The target is a flavodoxin from Bacillales, a small protein that carries electrons on a flavin cofactor.

Target sequence: MKSVAIVYASMSGNTEAIADIILEKLKSHPIQADLLEIVDLDSATELQEYDMVFLGLYTWGDGEYPDESLDLVEELEELNLSSKAFALFGSGDHSYPHFCGAVDMLEELIENRGGVLAAKSLKIELSPNESDEKRIEDFVNEAWNHIQKGAAVE

The binder is a 92-residue minibinder, which starts as: SNHPKPRSKKEFKLVRNLISETMQKVEKLIQTNPVSEEFKKKLRIELQSRMHGLALKYGYVTDEPLDVKKLKEDLEKVKEDLKKMIEEELKK

The target's site combines loops bearing Met11, Ser12, Trp60, Ser95 and Tyr96 with an acidic surface that includes Glu16, Glu37, Asp40, Glu64, Asp67, Glu68, Asp71 and Glu74. The binder meets it with two helices and neighboring loops.

All structures and binding outcomes here are computed, not measured. Each round makes replacements in the incumbent, the best design so far, and is judged against it.

## Round 1: L56H

Binder Leu56, in the second helix, rests against target Asp67. What does L56H do?

Result: The replacement is predicted to destabilize the complex, and the incumbent stays. His56 hydrogen-bonds to Asp67, but binder His52 loses its own bond to that residue, and binder Gln48 loses one to the target's Gly61 backbone. The new bond may come at the expense of existing ones.

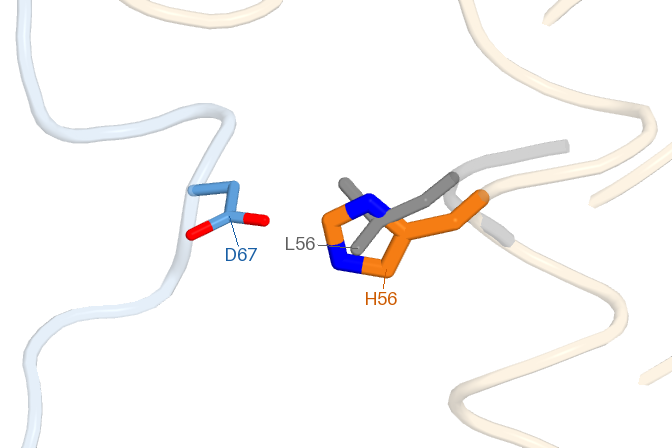
L56H beside target Asp67, with the old side chain gray, the new one orange and target residues blue. Only one of the repeated predictions is pictured each time, with dashes for its possible hydrogen bonds; some don't hold up in repeat predictions, and the text doesn't count them.

## Round 2: K5R and Y60F

Binder loop residue Lys5 has no lasting target contact, while Tyr60, in another loop, lies against target Asp67 and Glu68 and hydrogen-bonds to the latter. How do K5R and Y60F fare together?

Result: The modelled interaction gets stronger, and this design becomes the incumbent. Phe60 keeps both contacts without the hydrogen bonds, binder Pro6 now meets Glu68, and Arg5 finds no steady partner. The hydroxyl appears dispensable, though neither replacement can be credited alone.

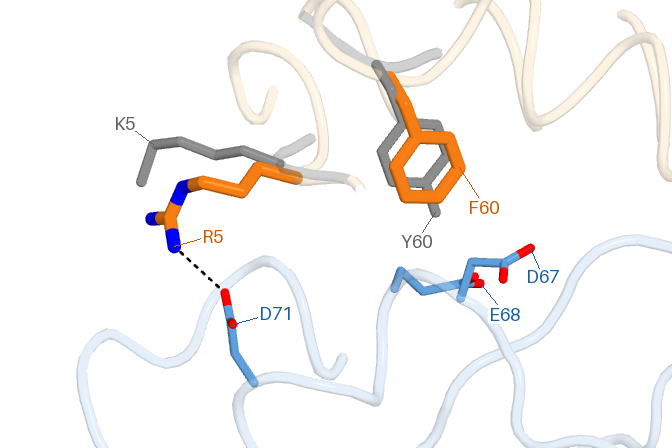
Y60F and K5R with target Asp67, Glu68 and Asp71.

## Round 3: I19V and Q24T

In the binder's first helix, Ile19 touches target Met11 and Gln24 hydrogen-bonds to the backbone of target Ser12. What follows from I19V with Q24T?

Result: The pair is expected to reduce affinity sharply and is dropped. Val19 still touches Met11, but Thr24 has no steady contact, probably because it is too short. Contacts with target Val39, Glu74 and Ser95 also disappear elsewhere.

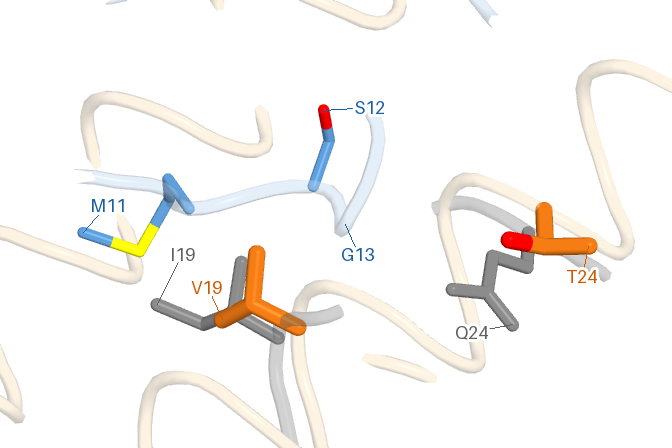
I19V and Q24T near target Met11, Ser12 and Gly13.

## Round 4: F60I

Binder Phe60 sits against target Asp67 and Glu68. What is the effect of F60I?

Result: The variant underperforms badly in silico and is discarded. It cannot be placed reliably on the target. A branched aliphatic side chain may be a poor substitute for the ring's broad, flat face.

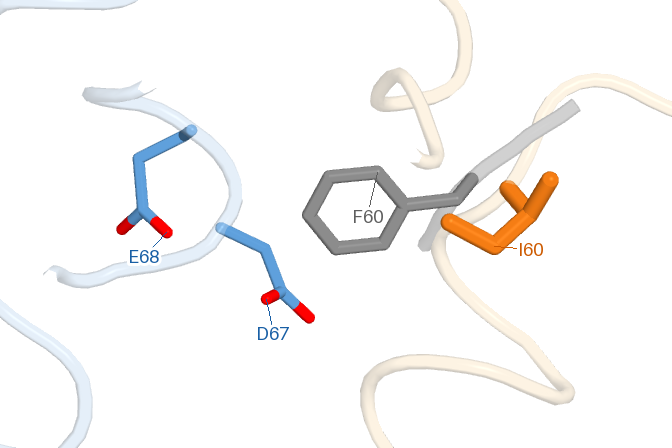
F60I beside target Asp67 and Glu68.

## Round 5: R16P

Binder Arg16, in the first helix, touches target Met11 and forms a salt bridge with target Glu37. How does R16P compare?

Result: It is expected to hurt severely, so the incumbent stands. No dependable binding arrangement emerges. Proline removes the positive charge and tends to break helices, and either could be responsible.

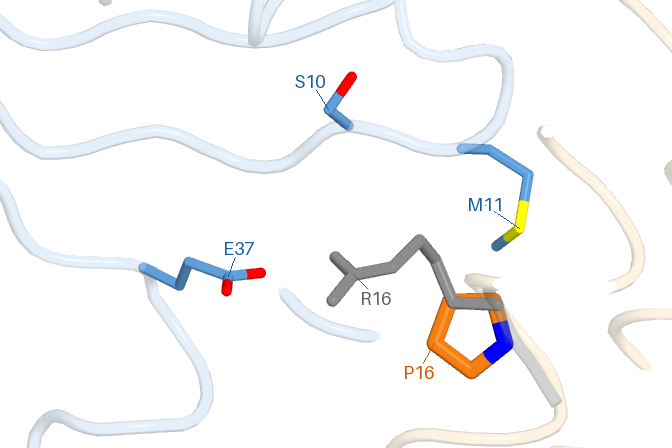
R16P, laid onto the earlier design's pose, near target Ser10, Met11 and Glu37.

## Round 6: F12L and L56F

Binder Phe12, in the first helix, contacts target Val39 and Glu68, and binder Leu56 contacts target Asp67. What happens with F12L and L56F?

Result: The modelled interaction gets much weaker, and neither is kept. The binder's position becomes uncertain. Losing a ring at position 12 or crowding position 56 could explain this.

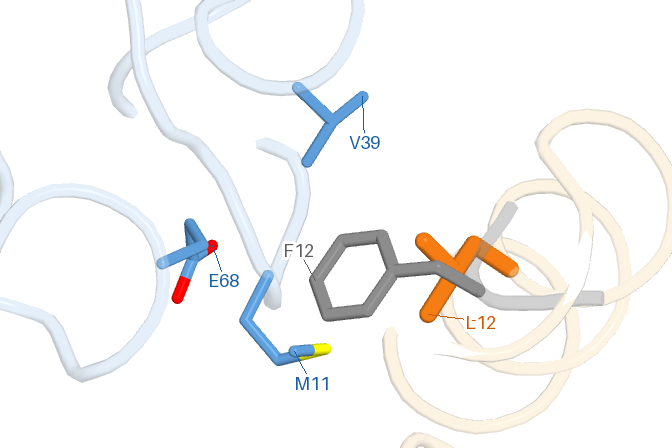
F12L among target Met11, Val39 and Glu68.

## Round 7: P4R

Binder Pro4, in the N-terminal loop, only grazes target Asp67. What does P4R bring?

Result: A large destabilization is predicted, and the incumbent remains. Arg4 finds no lasting partner, binder Ser1 and His3 lose hydrogen bonds to target Glu74, and binder Lys41 leaves target Ser95. Proline's rigidity may keep the loop in position.

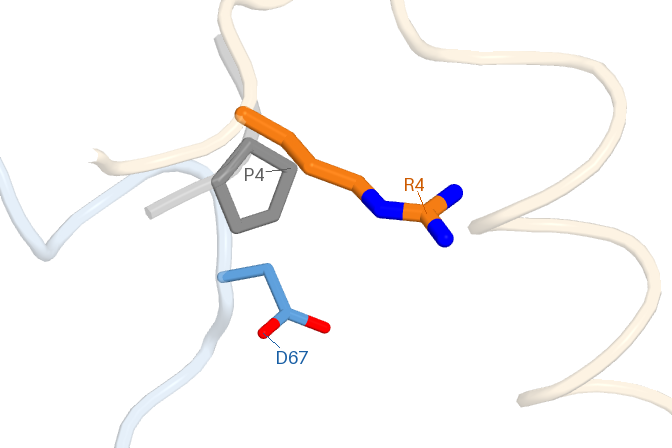
P4R near target Asp67.

## Round 8: P4L and R16Y

Binder Pro4 lies at the edge of target Asp67, and binder Arg16 engages target Met11 and Glu37. How do P4L and R16Y perform?

Result: Together they are expected to hurt greatly and are set aside. The binder has no trustworthy placement. Both positions fared poorly when changed alone, so lost loop rigidity and the missing charge are both plausible causes.

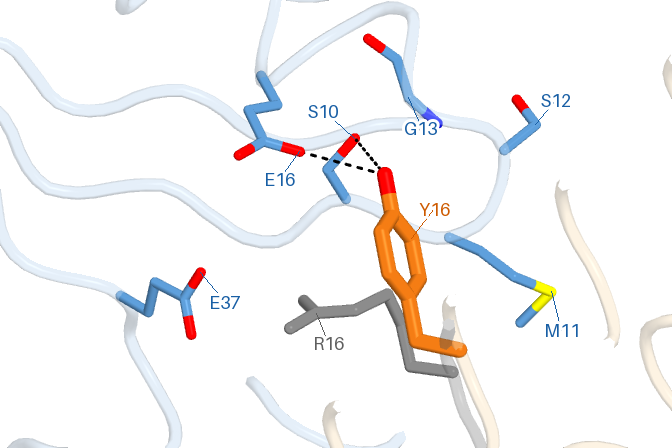
R16Y near target Met11, Glu16, Glu37 and neighboring loop residues.

## Round 9: H3R and S20K

Binder His3 touches target Leu70 and hydrogen-bonds to Asp71 and Glu74. Binder Ser20, in the first helix, touches target Ser12 and bonds to its backbone. What comes of H3R with S20K?

Result: This design underperforms in silico and is not kept. Arg3 forms salt bridges with Asp71 and Glu74, while Lys20 touches target Ser12 and Gly13 and pairs with Glu16. The Ser12 backbone bond goes, as does binder Ser1's bond to Glu74, but the contacts do not clearly explain the decline.

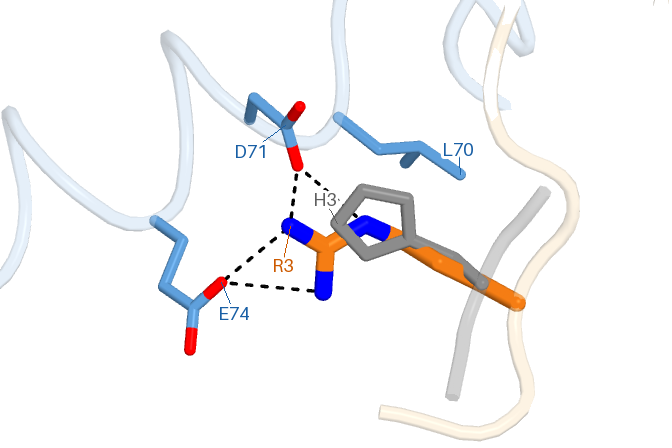
H3R with target Leu70, Asp71 and Glu74.

## Round 10: S20R

Binder Ser20 again starts against target Ser12, bonded to its backbone. What does S20R do alone?

Result: It is expected to enhance affinity and enters the incumbent. Arg20 lies along target Met11, Ser12 and Gly13, hydrogen-bonds to the Ser10 and Met11 backbones, and forms a salt bridge with Glu16. A long, positive side chain seems to suit this spot because it can follow the loop and reach an acid beyond serine's range.

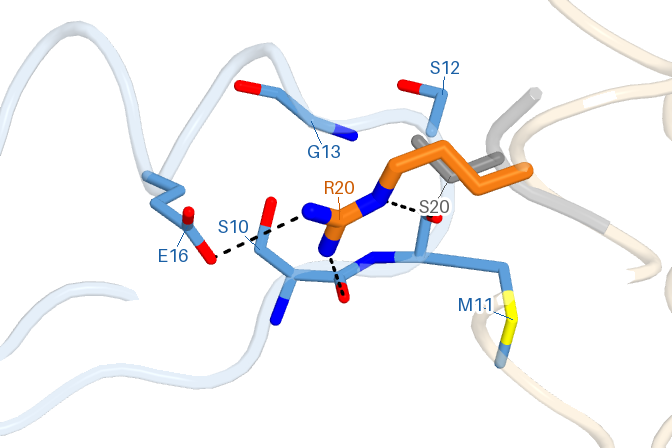
S20R with target Ser10 through Gly13 and Glu16.

## Round 11: H3R and H52R

Binder His3 contacts target Leu70, Asp71 and Glu74. Binder His52, in the second helix, leans on target Trp60 and hydrogen-bonds to Asp67. Where do H3R and H52R leave the design?

Result: The modelled interaction is essentially unchanged, and the incumbent holds. Arg3 pairs with Asp71 and Glu74 and bonds to the Leu70 backbone. Arg52 stays on Trp60 and pairs with target Glu64 and Asp67. The effects may be small or may cancel.

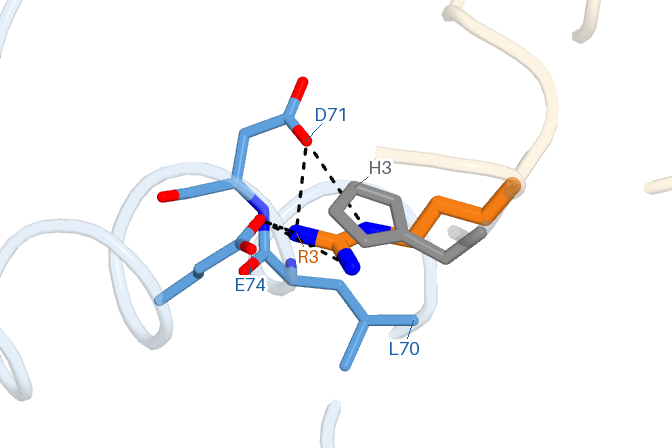
H3R beside target Leu70, Asp71 and Glu74.

## Round 12: R20K and H52R

Binder Arg20 runs along the target's Ser10 to Gly13 loop and pairs with Glu16, while binder His52 meets target Trp60 and Asp67. What is the outcome of R20K with H52R?

Result: The pair is predicted to stabilize the complex, and both are carried forward. Lys20 gives up the backbone bonds and the Met11 contact but keeps the Glu16 salt bridge. Arg52 again touches Trp60 and bridges to target Glu64 and Asp67. Binder Met23 and Ala55 gain contact with Met11, while binder Ile45 loses a backbone bond to target Tyr96.

Charge pairing and fuller coverage of Met11 may account for the gain. Lys20 and Arg52 each appeared earlier alongside H3R without a net benefit, so context seems to matter, and neither is isolated here.

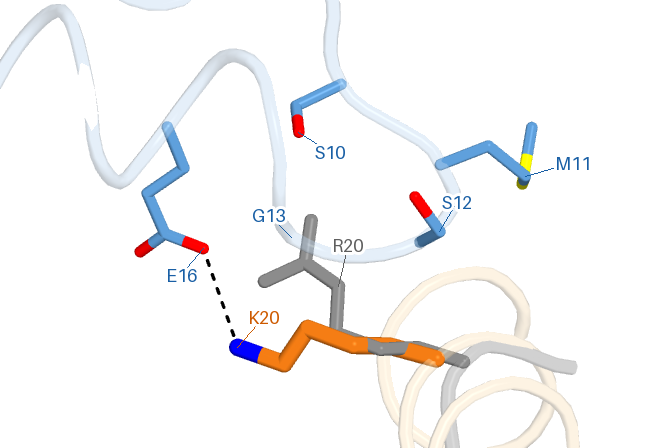
R20K with target Ser10 through Gly13 and Glu16.

## Round 13: F60R

Binder Phe60 lies against two target acids, Asp67 and Glu68. How does F60R fare there?

Result: Affinity is expected to fall steeply, and Phe60 stays. Arg60 forms a salt bridge with Asp67 but loses the Glu68 contact. The wider interface shifts: binder Phe12 and Ala55 gain contacts, while binder His3, Met23 and Gln24 lose some. The ring's shape appears to matter more than complementary charge.

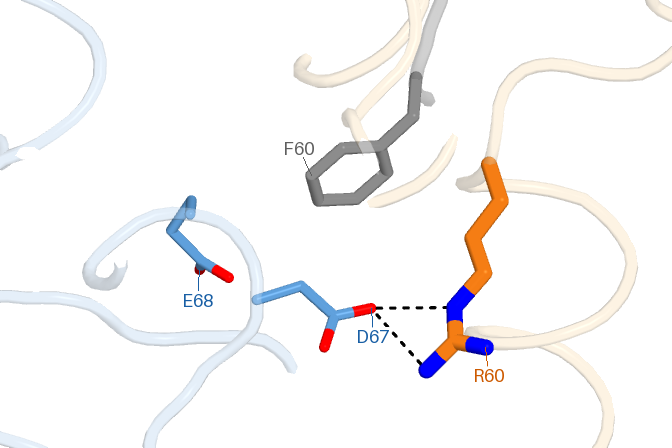
F60R with target Asp67 and Glu68.

## Round 14: P6Y and K41T

Binder Pro6, in the N-terminal loop, touches target Glu68, and binder Lys41, in the second helix, touches target Ser95. What do P6Y and K41T change?

Result: The modelled interaction gets weaker, leaving the incumbent in place. Tyr6 trades Glu68 for target Val39, bonding to its backbone, and Thr41 adds a hydrogen bond to Ser95. These may not offset the loss of proline or of a positive charge.

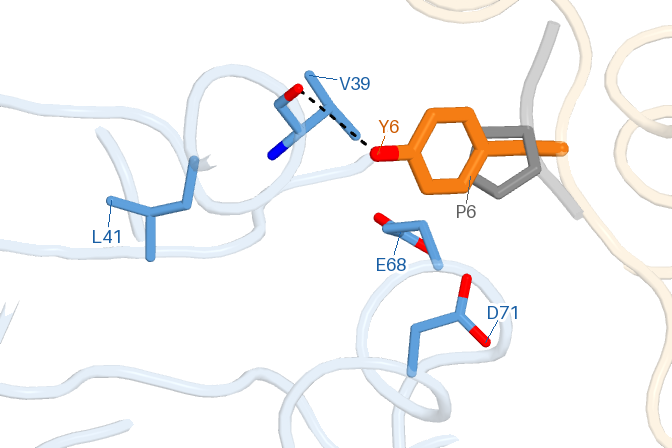
P6Y near target Val39, Leu41, Glu68 and Asp71.

## Round 15: P6F and E27L

Binder Pro6 contacts target Glu68, and binder Glu27, in the first helix, just brushes target Leu126. How does P6F with E27L turn out?

Result: The combination is expected to hurt and is dropped. Phe6 moves to target Val39, and Leu27 has no steady contact. Binder Arg44 gains bonds to target Asp93 and Ser95, but binder Met23 leaves Met11. Both aromatic replacements at position 6 give up Glu68, a possible shared cause, though neither was tried alone.

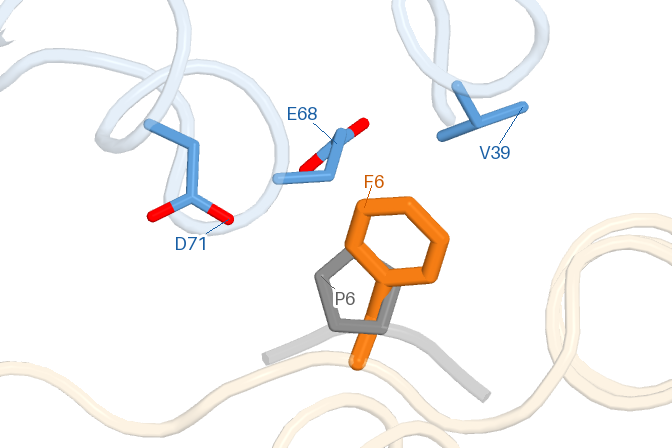
P6F near target Val39, Glu68 and Asp71.

## Round 16: K13M and I45V

Binder Lys13, in the first helix, touches target Val39 and forms salt bridges with Glu37 and Asp40. Binder Ile45, in the second, rests on target Ser95 and Tyr96. What results from K13M and I45V?

Result: Reduced affinity is predicted, so neither is retained. Met13 touches Glu37 and Val39 but cannot form salt bridges. Val45 loses Ser95, though it keeps Tyr96 and bonds to it through its own backbone. Binder Arg16 gains contacts with target Ser10 and Glu16, apparently too little to compensate.

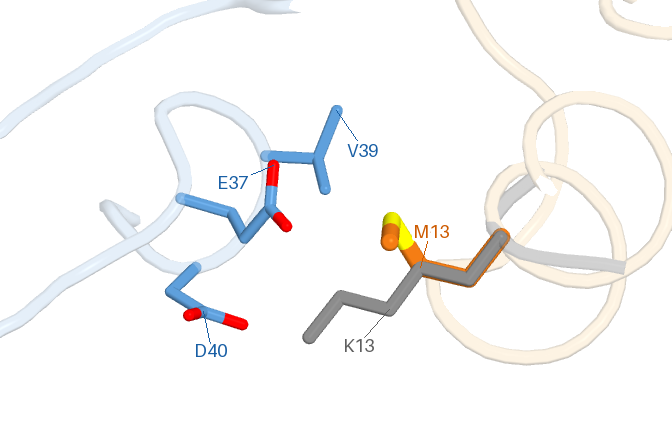
K13M with target Glu37, Val39 and Asp40.

## Round 17: L56F and F60L

Binder Leu56 and Phe60 both touch target Asp67, and Phe60 also reaches Glu68. What happens when L56F and F60L swap them?

Result: The swap underperforms heavily in silico and is discarded. Phe56 has no steady contact, and Leu60 only skims Asp67. Binder Arg5 gains a salt bridge with target Asp71, but binder Arg52 loses its bridge to Asp67 and binder Met23 leaves Met11. A ring at position 56 does not seem to replace one at position 60.

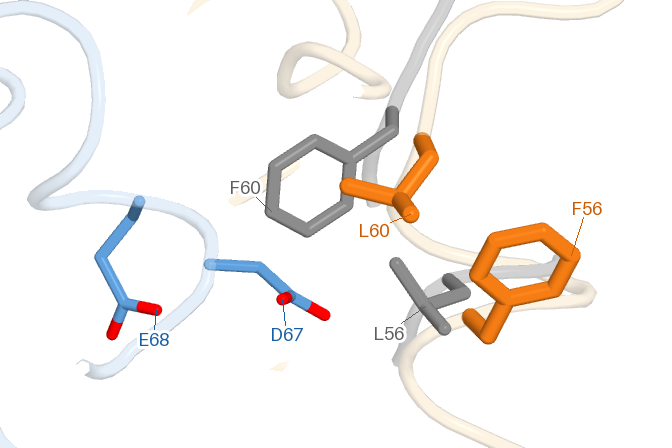
F60L and L56F beside target Asp67 and Glu68.

## What the target wants

The best design comes from round 12 and differs from the start by K5R, S20K, H52R and Y60F. It far outperforms the start in silico, and its interface is predicted with confidence.

Final sequence: SNHPRPRSKKEFKLVRNLIKETMQKVEKLIQTNPVSEEFKKKLRIELQSRMRGLALKYGFVTDEPLDVKKLKEDLEKVKEDLKKMIEEELKK

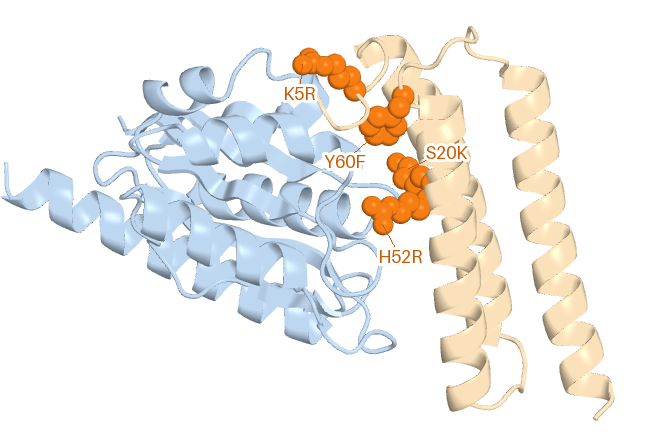
The final complex, with the target pale blue, the binder pale orange and the side chains that differ from the start as orange spheres.

The predictions favor positive side chains that reach particular target acids: binder Lys13 at Glu37 and Asp40, Arg16 at Glu37, lysine or arginine at position 20 for Glu16, and Arg52 at Glu64 and Asp67 while resting on Trp60.

They also favor an aromatic ring at binder position 60, against target Asp67 and Glu68, with Leu56 beside it. Binder Phe12 covers target Val39 and Glu68, and binder Ile19, Met23 and Ala55 surround target Met11. Binder Gln24 bonds to the target's Ser12 backbone, and binder Ile45 and Gln48 hold the region around target Trp60 and Tyr96. Support for these last groups comes from paired replacements or contacts alone. In the binder's N-terminal loop, the models favor keeping Pro4 and, less certainly, His3 and Pro6.

The predictions argue against non-aromatic residues at binder position 60, proline at position 16, and shortening side chains that reach the target's loops. They also discourage adding positive charge simply because the surface is acidic, since several designs gained salt bridges and still did no better.